Antibody Fv variants against a Lachnospiraceae FUR family regulator

The target was a FUR family transcriptional regulator from Lachnospiraceae, or possibly one domain of it: MSSEQVIDRLKDNGCRITKQRRLIVDVIMGNDHSSCKDIYYQVMAKDKTVGMATVYRMIRVLEDIGVVNRIDMIEINNE

The starting antibody Fv was: VH: QVQLVQSGAEVKKPGASVKVSCKAFGYTFTDGLTHWVRQAPGQGLEWVGWIDTEFGPTNYAQKFQGRVTMTRDTSISTAYMELSRLRSDDTAVYYCARQEEDHPNIYIWGQGTMVTVSS VL: DIQMTQSPSSVSASVGDRVTIACRASESILFNVNWYQQRPGKAPQLLIYAADILASGVPSRFSGSGSGTDFTLTINSLQPEDFATYYCQQQFDLELTFGGGTKLEIK

The site lay mostly on helices. It offered basic side chains in Arg16, Arg21, Arg57 and Arg60, aromatic and nonpolar surface at Tyr40, Tyr41, Met44, Ala53, Tyr56 and Val61, and a loop from Lys48 to Gly51. Target residues are written without a prefix, while binder residues carry H: or L: for the heavy or light chain, each numbered sequentially. Every structure and outcome here reflects a computed view of the interface, and none was measured in a laboratory.

The first mutant combined L:F31T, L:N32F and L:Y49E, and was predicted to be harmful. It moved an aromatic ring one place along CDR-L1 and put an acid at a framework tyrosine. Neither it nor the start could be placed reliably on the target, so contacts offered no explanation. The start remained the working design.

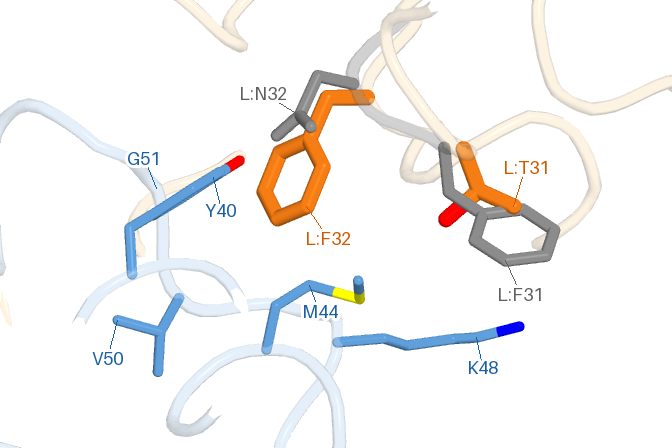
L:N32F and L:F31T near target Tyr40, Met44 and Lys48, with old side chains in gray, new ones in orange and target residues in blue. Each close-up shows one of several predicted models, with close polar atoms joined by dashes; the text follows the consensus of the predictions, so the two can differ.

Together, H:W50F, H:F55Y and H:P57S in CDR-H2 were predicted to be harmless. This mutant did settle on the target, with H:Tyr55 against Val61, H:Phe50 grazing Tyr56 and H:Ser57 just reaching Arg60. Those contacts brought no clear advantage, and the changes were not kept.

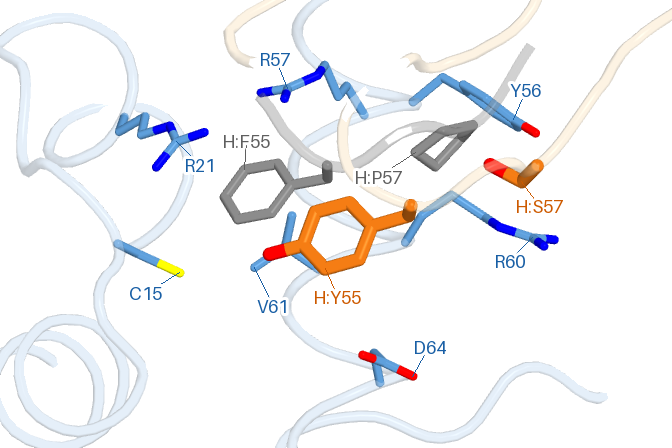
H:F55Y and H:P57S with target Tyr56, Arg57, Arg60, Val61 and Asp64.

With H:L33Y, the modelled interface deteriorated. Replacing this CDR-H1 leucine with a hydroxyl-bearing ring left the Fv without a dependable position on the target, and the leucine stayed.

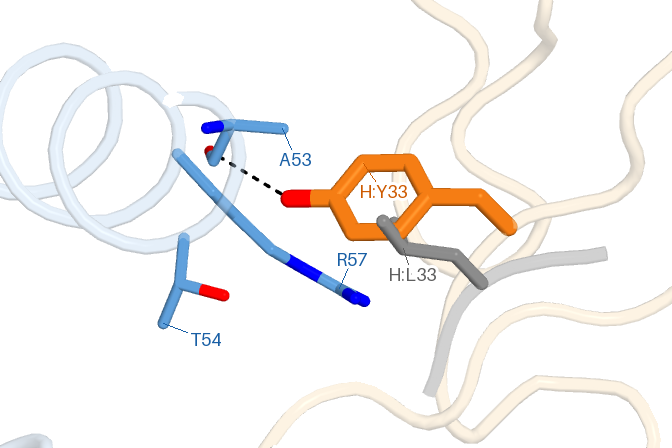
H:L33Y beside target Ala53, Thr54 and Arg57.

H:D52M was predicted to be harmful. It exchanged a short acid in CDR-H2 for a longer, nonpolar side chain. Placement was uncertain both before and after, so no particular contact could be blamed, and the change was dropped.

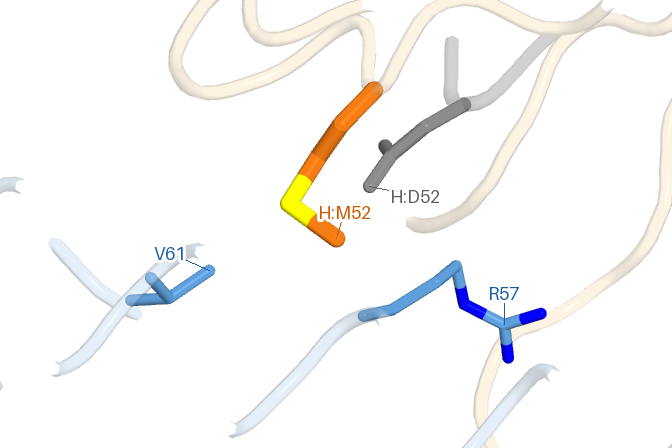
H:D52M with target Arg57 and Val61.

At the same position, H:D52A made the modelled interface deteriorate. Again there was no trustworthy arrangement to inspect. Since both a small and a long neutral residue fared worse, loss of the carboxylate was a likelier cause than size. H:Asp52 was retained.

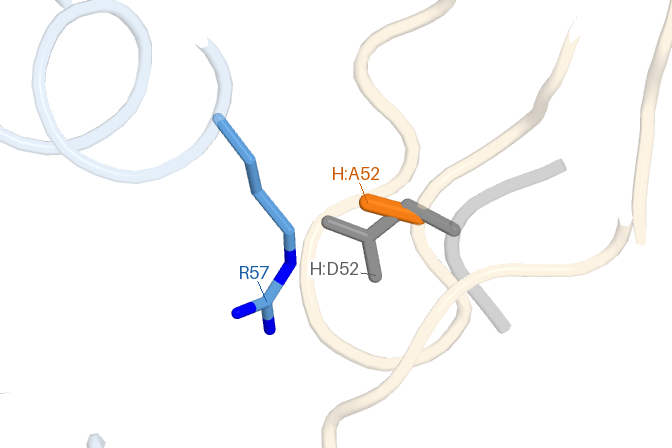
H:D52A next to target Arg57.

The modelled interface improved with H:L33F, which became the working design. Where the leucine version had no settled placement, H:Phe33 lay against Ala53, Thr54 and Arg57. A flat ring can cover small helical side chains and the aliphatic stem of an arginine. Tyrosine had fared worse in the same background, which suggested that this spot accepted the ring but had no room or partner for its hydroxyl.

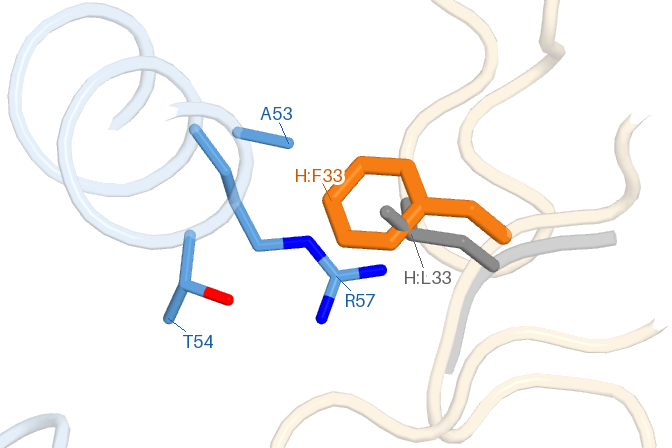
H:L33F beside target Ala53, Thr54 and Arg57.

H:P104G, in CDR-H3, was predicted to be helpful and was carried forward. The proline had rested against Thr49, whereas the glycine formed a main-chain to main-chain hydrogen bond with it. Proline has no amide hydrogen and restricts the backbone, so removing it plausibly let the two loops pair. Nearby, H:His103 and L:Tyr49 came into contact with Thr49, and H:Glu101 gained a salt bridge to Arg16 while giving up its packing against Thr54.

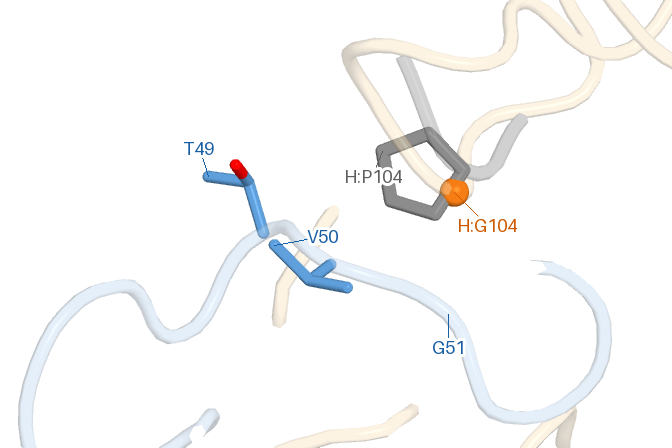
H:P104G alongside target Thr49, Val50 and Gly51.

Combining H:D52Y, L:L30M and L:F31Y made the modelled interface deteriorate sharply. In the working design, H:Asp52 had formed a salt bridge with Arg57, L:Leu30 had leaned on Tyr41 and Met44, and L:Phe31 had covered Met44 and Lys48. The mutant could no longer be positioned with confidence and was discarded. Loss of the acid fitted the earlier results at H:Asp52, although the light-chain changes may have contributed.

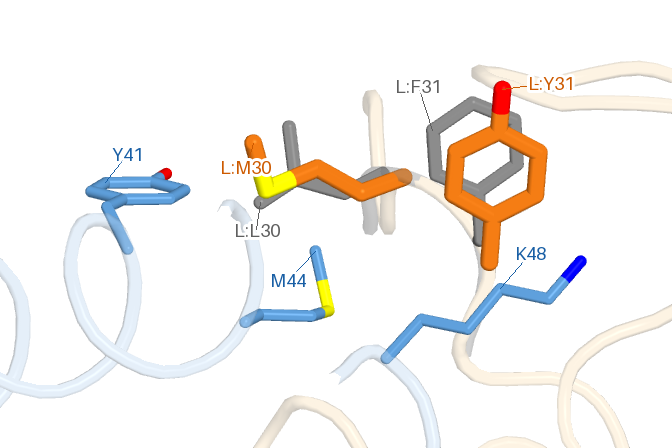
L:L30M and L:F31Y with target Tyr41, Met44 and Lys48.

A mutant carrying H:E101D, H:G104D and L:N32A improved the modelled interface and became the working design. H:Asp101 preserved the glutamate's salt bridges to Arg16, Arg21 and Arg57, though not its backbone hydrogen bond to Thr54. H:Asp104 kept the main-chain pairing with Thr49, added contact with Val50 and Gly51, and hydrogen-bonded to the Gly51 backbone. L:Ala32 only brushed Tyr40 and Met44, where the asparagine had sat against both and hydrogen-bonded to Tyr40. Elsewhere, L:Asp93 gained a salt bridge to Lys37. This mutant alone could not show which change mattered.

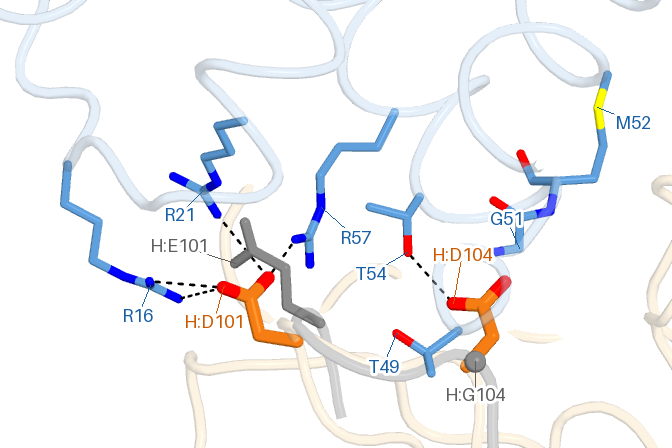
H:E101D and H:G104D among target Arg16, Arg21, Thr49, Gly51 and Arg57.

The reversion L:A32N was predicted to be harmful. Asparagine recovered its hydrogen bond to Tyr40 and closer contact with Met44, but H:Trp50 left Tyr56 and the bridge from L:Asp93 to Lys37 disappeared. Alanine was therefore preferred in this background and stayed. Satisfying the asparagine may have shifted the Fv at the expense of contacts farther away.

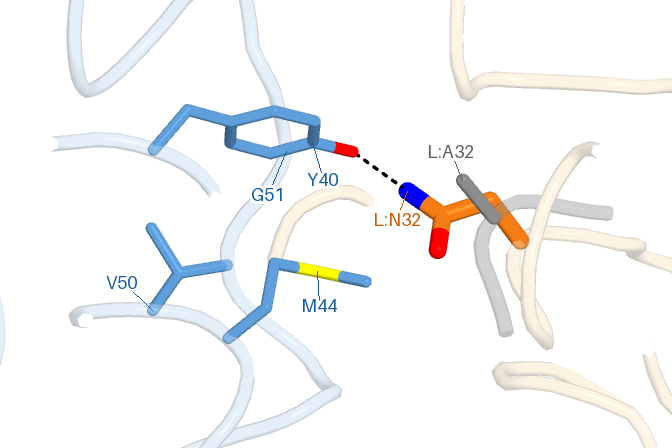
L:A32N near target Tyr40, Met44, Val50 and Gly51.

Made together, H:F55T, H:D104V and L:D52W were predicted to be very harmful. They removed the ring that had lain on Arg57 and Val61, the aspartate beside Gly51, and the CDR-L2 acid that had paired with Lys48. No reliable placement survived, so the damage could not be divided among them, and none was kept.

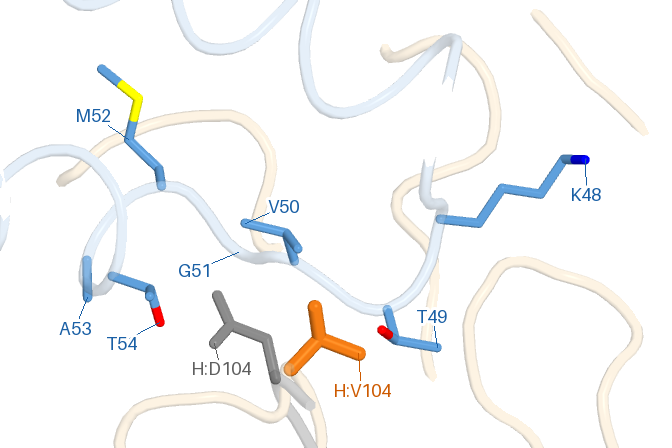
H:D104V with the target stretch from Lys48 to Thr54.

H:D101E left the modelled interface essentially as good as before. The longer acid still bridged to Arg21 and Arg57, and traded the Arg16 bridge for a hydrogen bond to Thr18, while H:Asp102 gained a backbone hydrogen bond to Gln20. Either length of acid seemed to suit these flexible arginines, making H:E101D an unlikely source of the earlier gain. The working design kept aspartate.

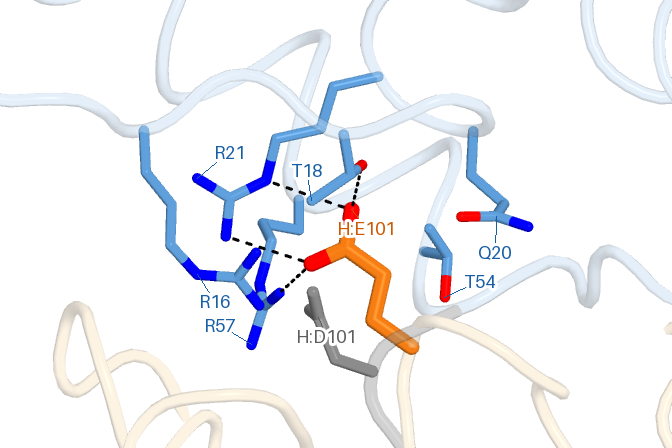
H:D101E among target Arg16, Thr18, Gln20, Arg21 and Arg57.

The change L:L30D was predicted to be harmless, but was not adopted. Leucine had touched both Tyr41 and Met44, and aspartate reached only Met44. The nonpolar contact with Tyr41 from this position was apparently dispensable.

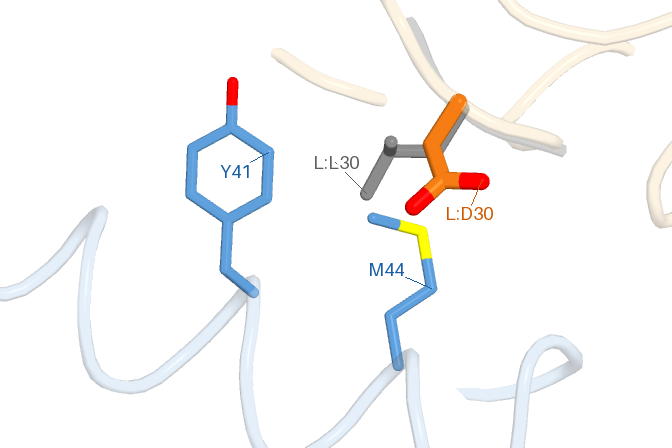
L:L30D beside target Tyr41 and Met44.

With H:E100D, the modelled interface held steady. Neither acid made a lasting contact with the target from this CDR-H3 position, and H:Asp102 lost its packing against Gln20 at no evident cost. H:Glu100 remained.

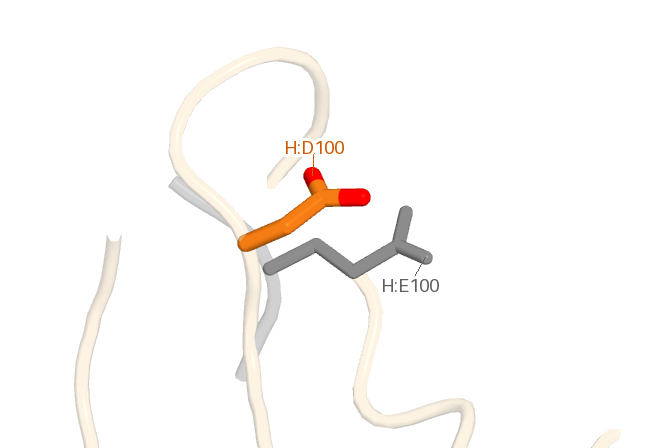
H:E100D, with no target residue near enough to be drawn.

The modelled interface deteriorated greatly under H:D102K, H:D104L and L:F31W, and the mutant was set aside. Local contacts did little to explain this. H:Lys102 still met Gln20, H:Leu104 kept the main-chain bond to Thr49, and L:Trp31 added contact with Ala45 and a hydrogen bond to the Lys48 backbone. However, the hydrogen bond to Gly51 was gone, and H:Asp101 lost its Arg16 bridge while gaining a backbone bond to Thr54. Removing two acids and adding a lysine near so basic a surface was a plausible cause, though no change was tested alone.

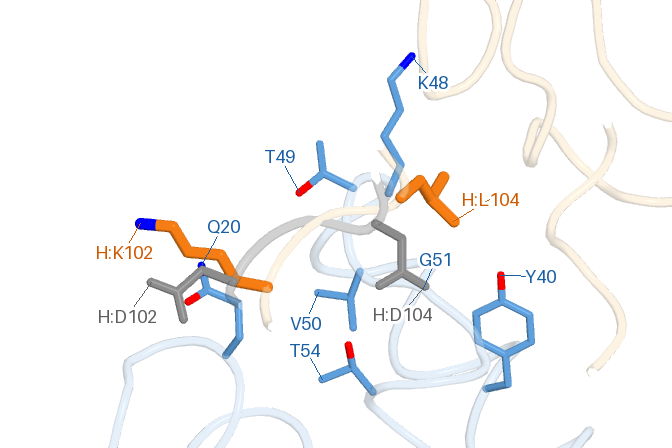
H:D104L and H:D102K with target Gln20, Thr49, Val50 and Gly51.

H:E54Q was predicted to be harmless. The CDR-H2 glutamate had formed salt bridges with Arg16 and Arg21, whereas glutamine hydrogen-bonded to Arg57 and the Gly14 backbone. H:Asp31 picked up contact with Arg16 and bridges to Arg21 and Arg57, perhaps compensating. Meanwhile H:Asp101 lost its Arg57 bridge, H:Phe33 left Thr54 and H:Trp50 left Ala53. With no net gain, the glutamate stayed.

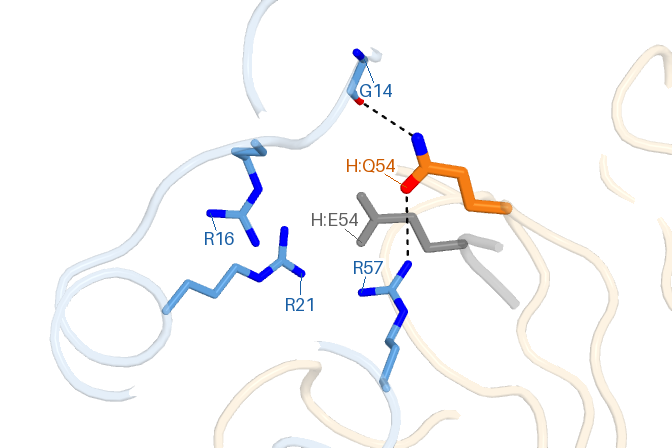
H:E54Q near target Gly14, Arg16, Arg21 and Arg57.

H:P57E, H:D104G and L:A32Q together improved the modelled interface and were kept. H:Pro57 had rested on Arg60, while H:Glu57 lay against Tyr56 and hydrogen-bonded to it. H:Gly104 exchanged the aspartate's loop contacts for a backbone hydrogen bond to Thr54. Unlike alanine, L:Gln32 sat firmly against Tyr40 and Met44, and it hydrogen-bonded to Tyr40 and the backbone of Lys48 and Val50. Its extra methylene plausibly gave it a reach that asparagine had lacked. H:Phe33 shifted from Thr54 to Tyr56, H:Phe55 gained Arg60 and Asp64, and H:Trp50 withdrew from Ala53 and Tyr56. The benefit could be assigned only to the set.

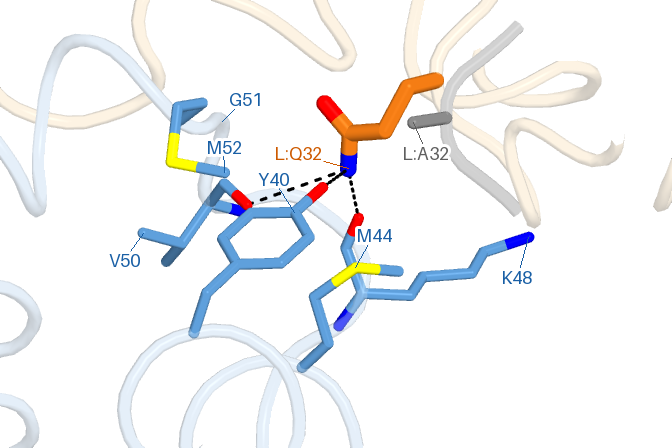
L:A32Q with target Tyr40, Met44, Lys48 and Val50.

That mutant was the best design overall, differing from the start by H:L33F, H:P57E, H:E101D, H:P104G and L:N32Q. Its modelled interface was far better than the start's, though predicted with only moderate confidence. Its sequence was: VH: QVQLVQSGAEVKKPGASVKVSCKAFGYTFTDGFTHWVRQAPGQGLEWVGWIDTEFGETNYAQKFQGRVTMTRDTSISTAYMELSRLRSDDTAVYYCARQEDDHGNIYIWGQGTMVTVSS VL: DIQMTQSPSSVSASVGDRVTIACRASESILFQVNWYQQRPGKAPQLLIYAADILASGVPSRFSGSGSGTDFTLTINSLQPEDFATYYCQQQFDLELTFGGGTKLEIK

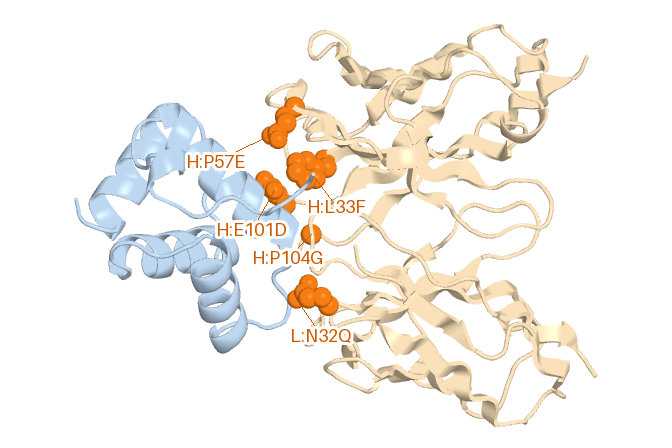
The whole final complex, with the target in pale blue, the binder in pale orange and side chains that differ from the start as orange spheres.

Overall, the predictions favored an acidic heavy-chain surface facing Arg16, Arg21 and Arg57, supplied by H:Asp31, H:Asp52, H:Glu54, H:Asp101 and H:Asp102. Every mutant that replaced H:Asp52 fared worse, whereas H:Glu54 could become glutamine and H:Asp101 glutamate. Along the helix from Ala53 to Asp64, they favored phenylalanine at H:33 over leucine or tyrosine, with H:Phe55 and H:Glu57 covering more of that helix in the best design.

At the target's Lys48 to Gly51 loop, the predictions favored hydrogen bonds to the backbone, made in the end by H:His103 and L:Gln32 among others, with L:Asp52 countering the lysine. Glycine was preferred to proline at H:104, and aspartate was also accommodated. Alanine was preferred to asparagine at L:32, while the support for glutamine came only from a combined change. L:Phe92 and L:Leu94 supplied nonpolar contact around Tyr40 and Tyr56, and L:30 and H:100 each tolerated aspartate. On the less direct evidence of combined changes, the predictions argued against branched nonpolar residues at H:104, and against replacing acids with bulky or positive side chains near this basic site.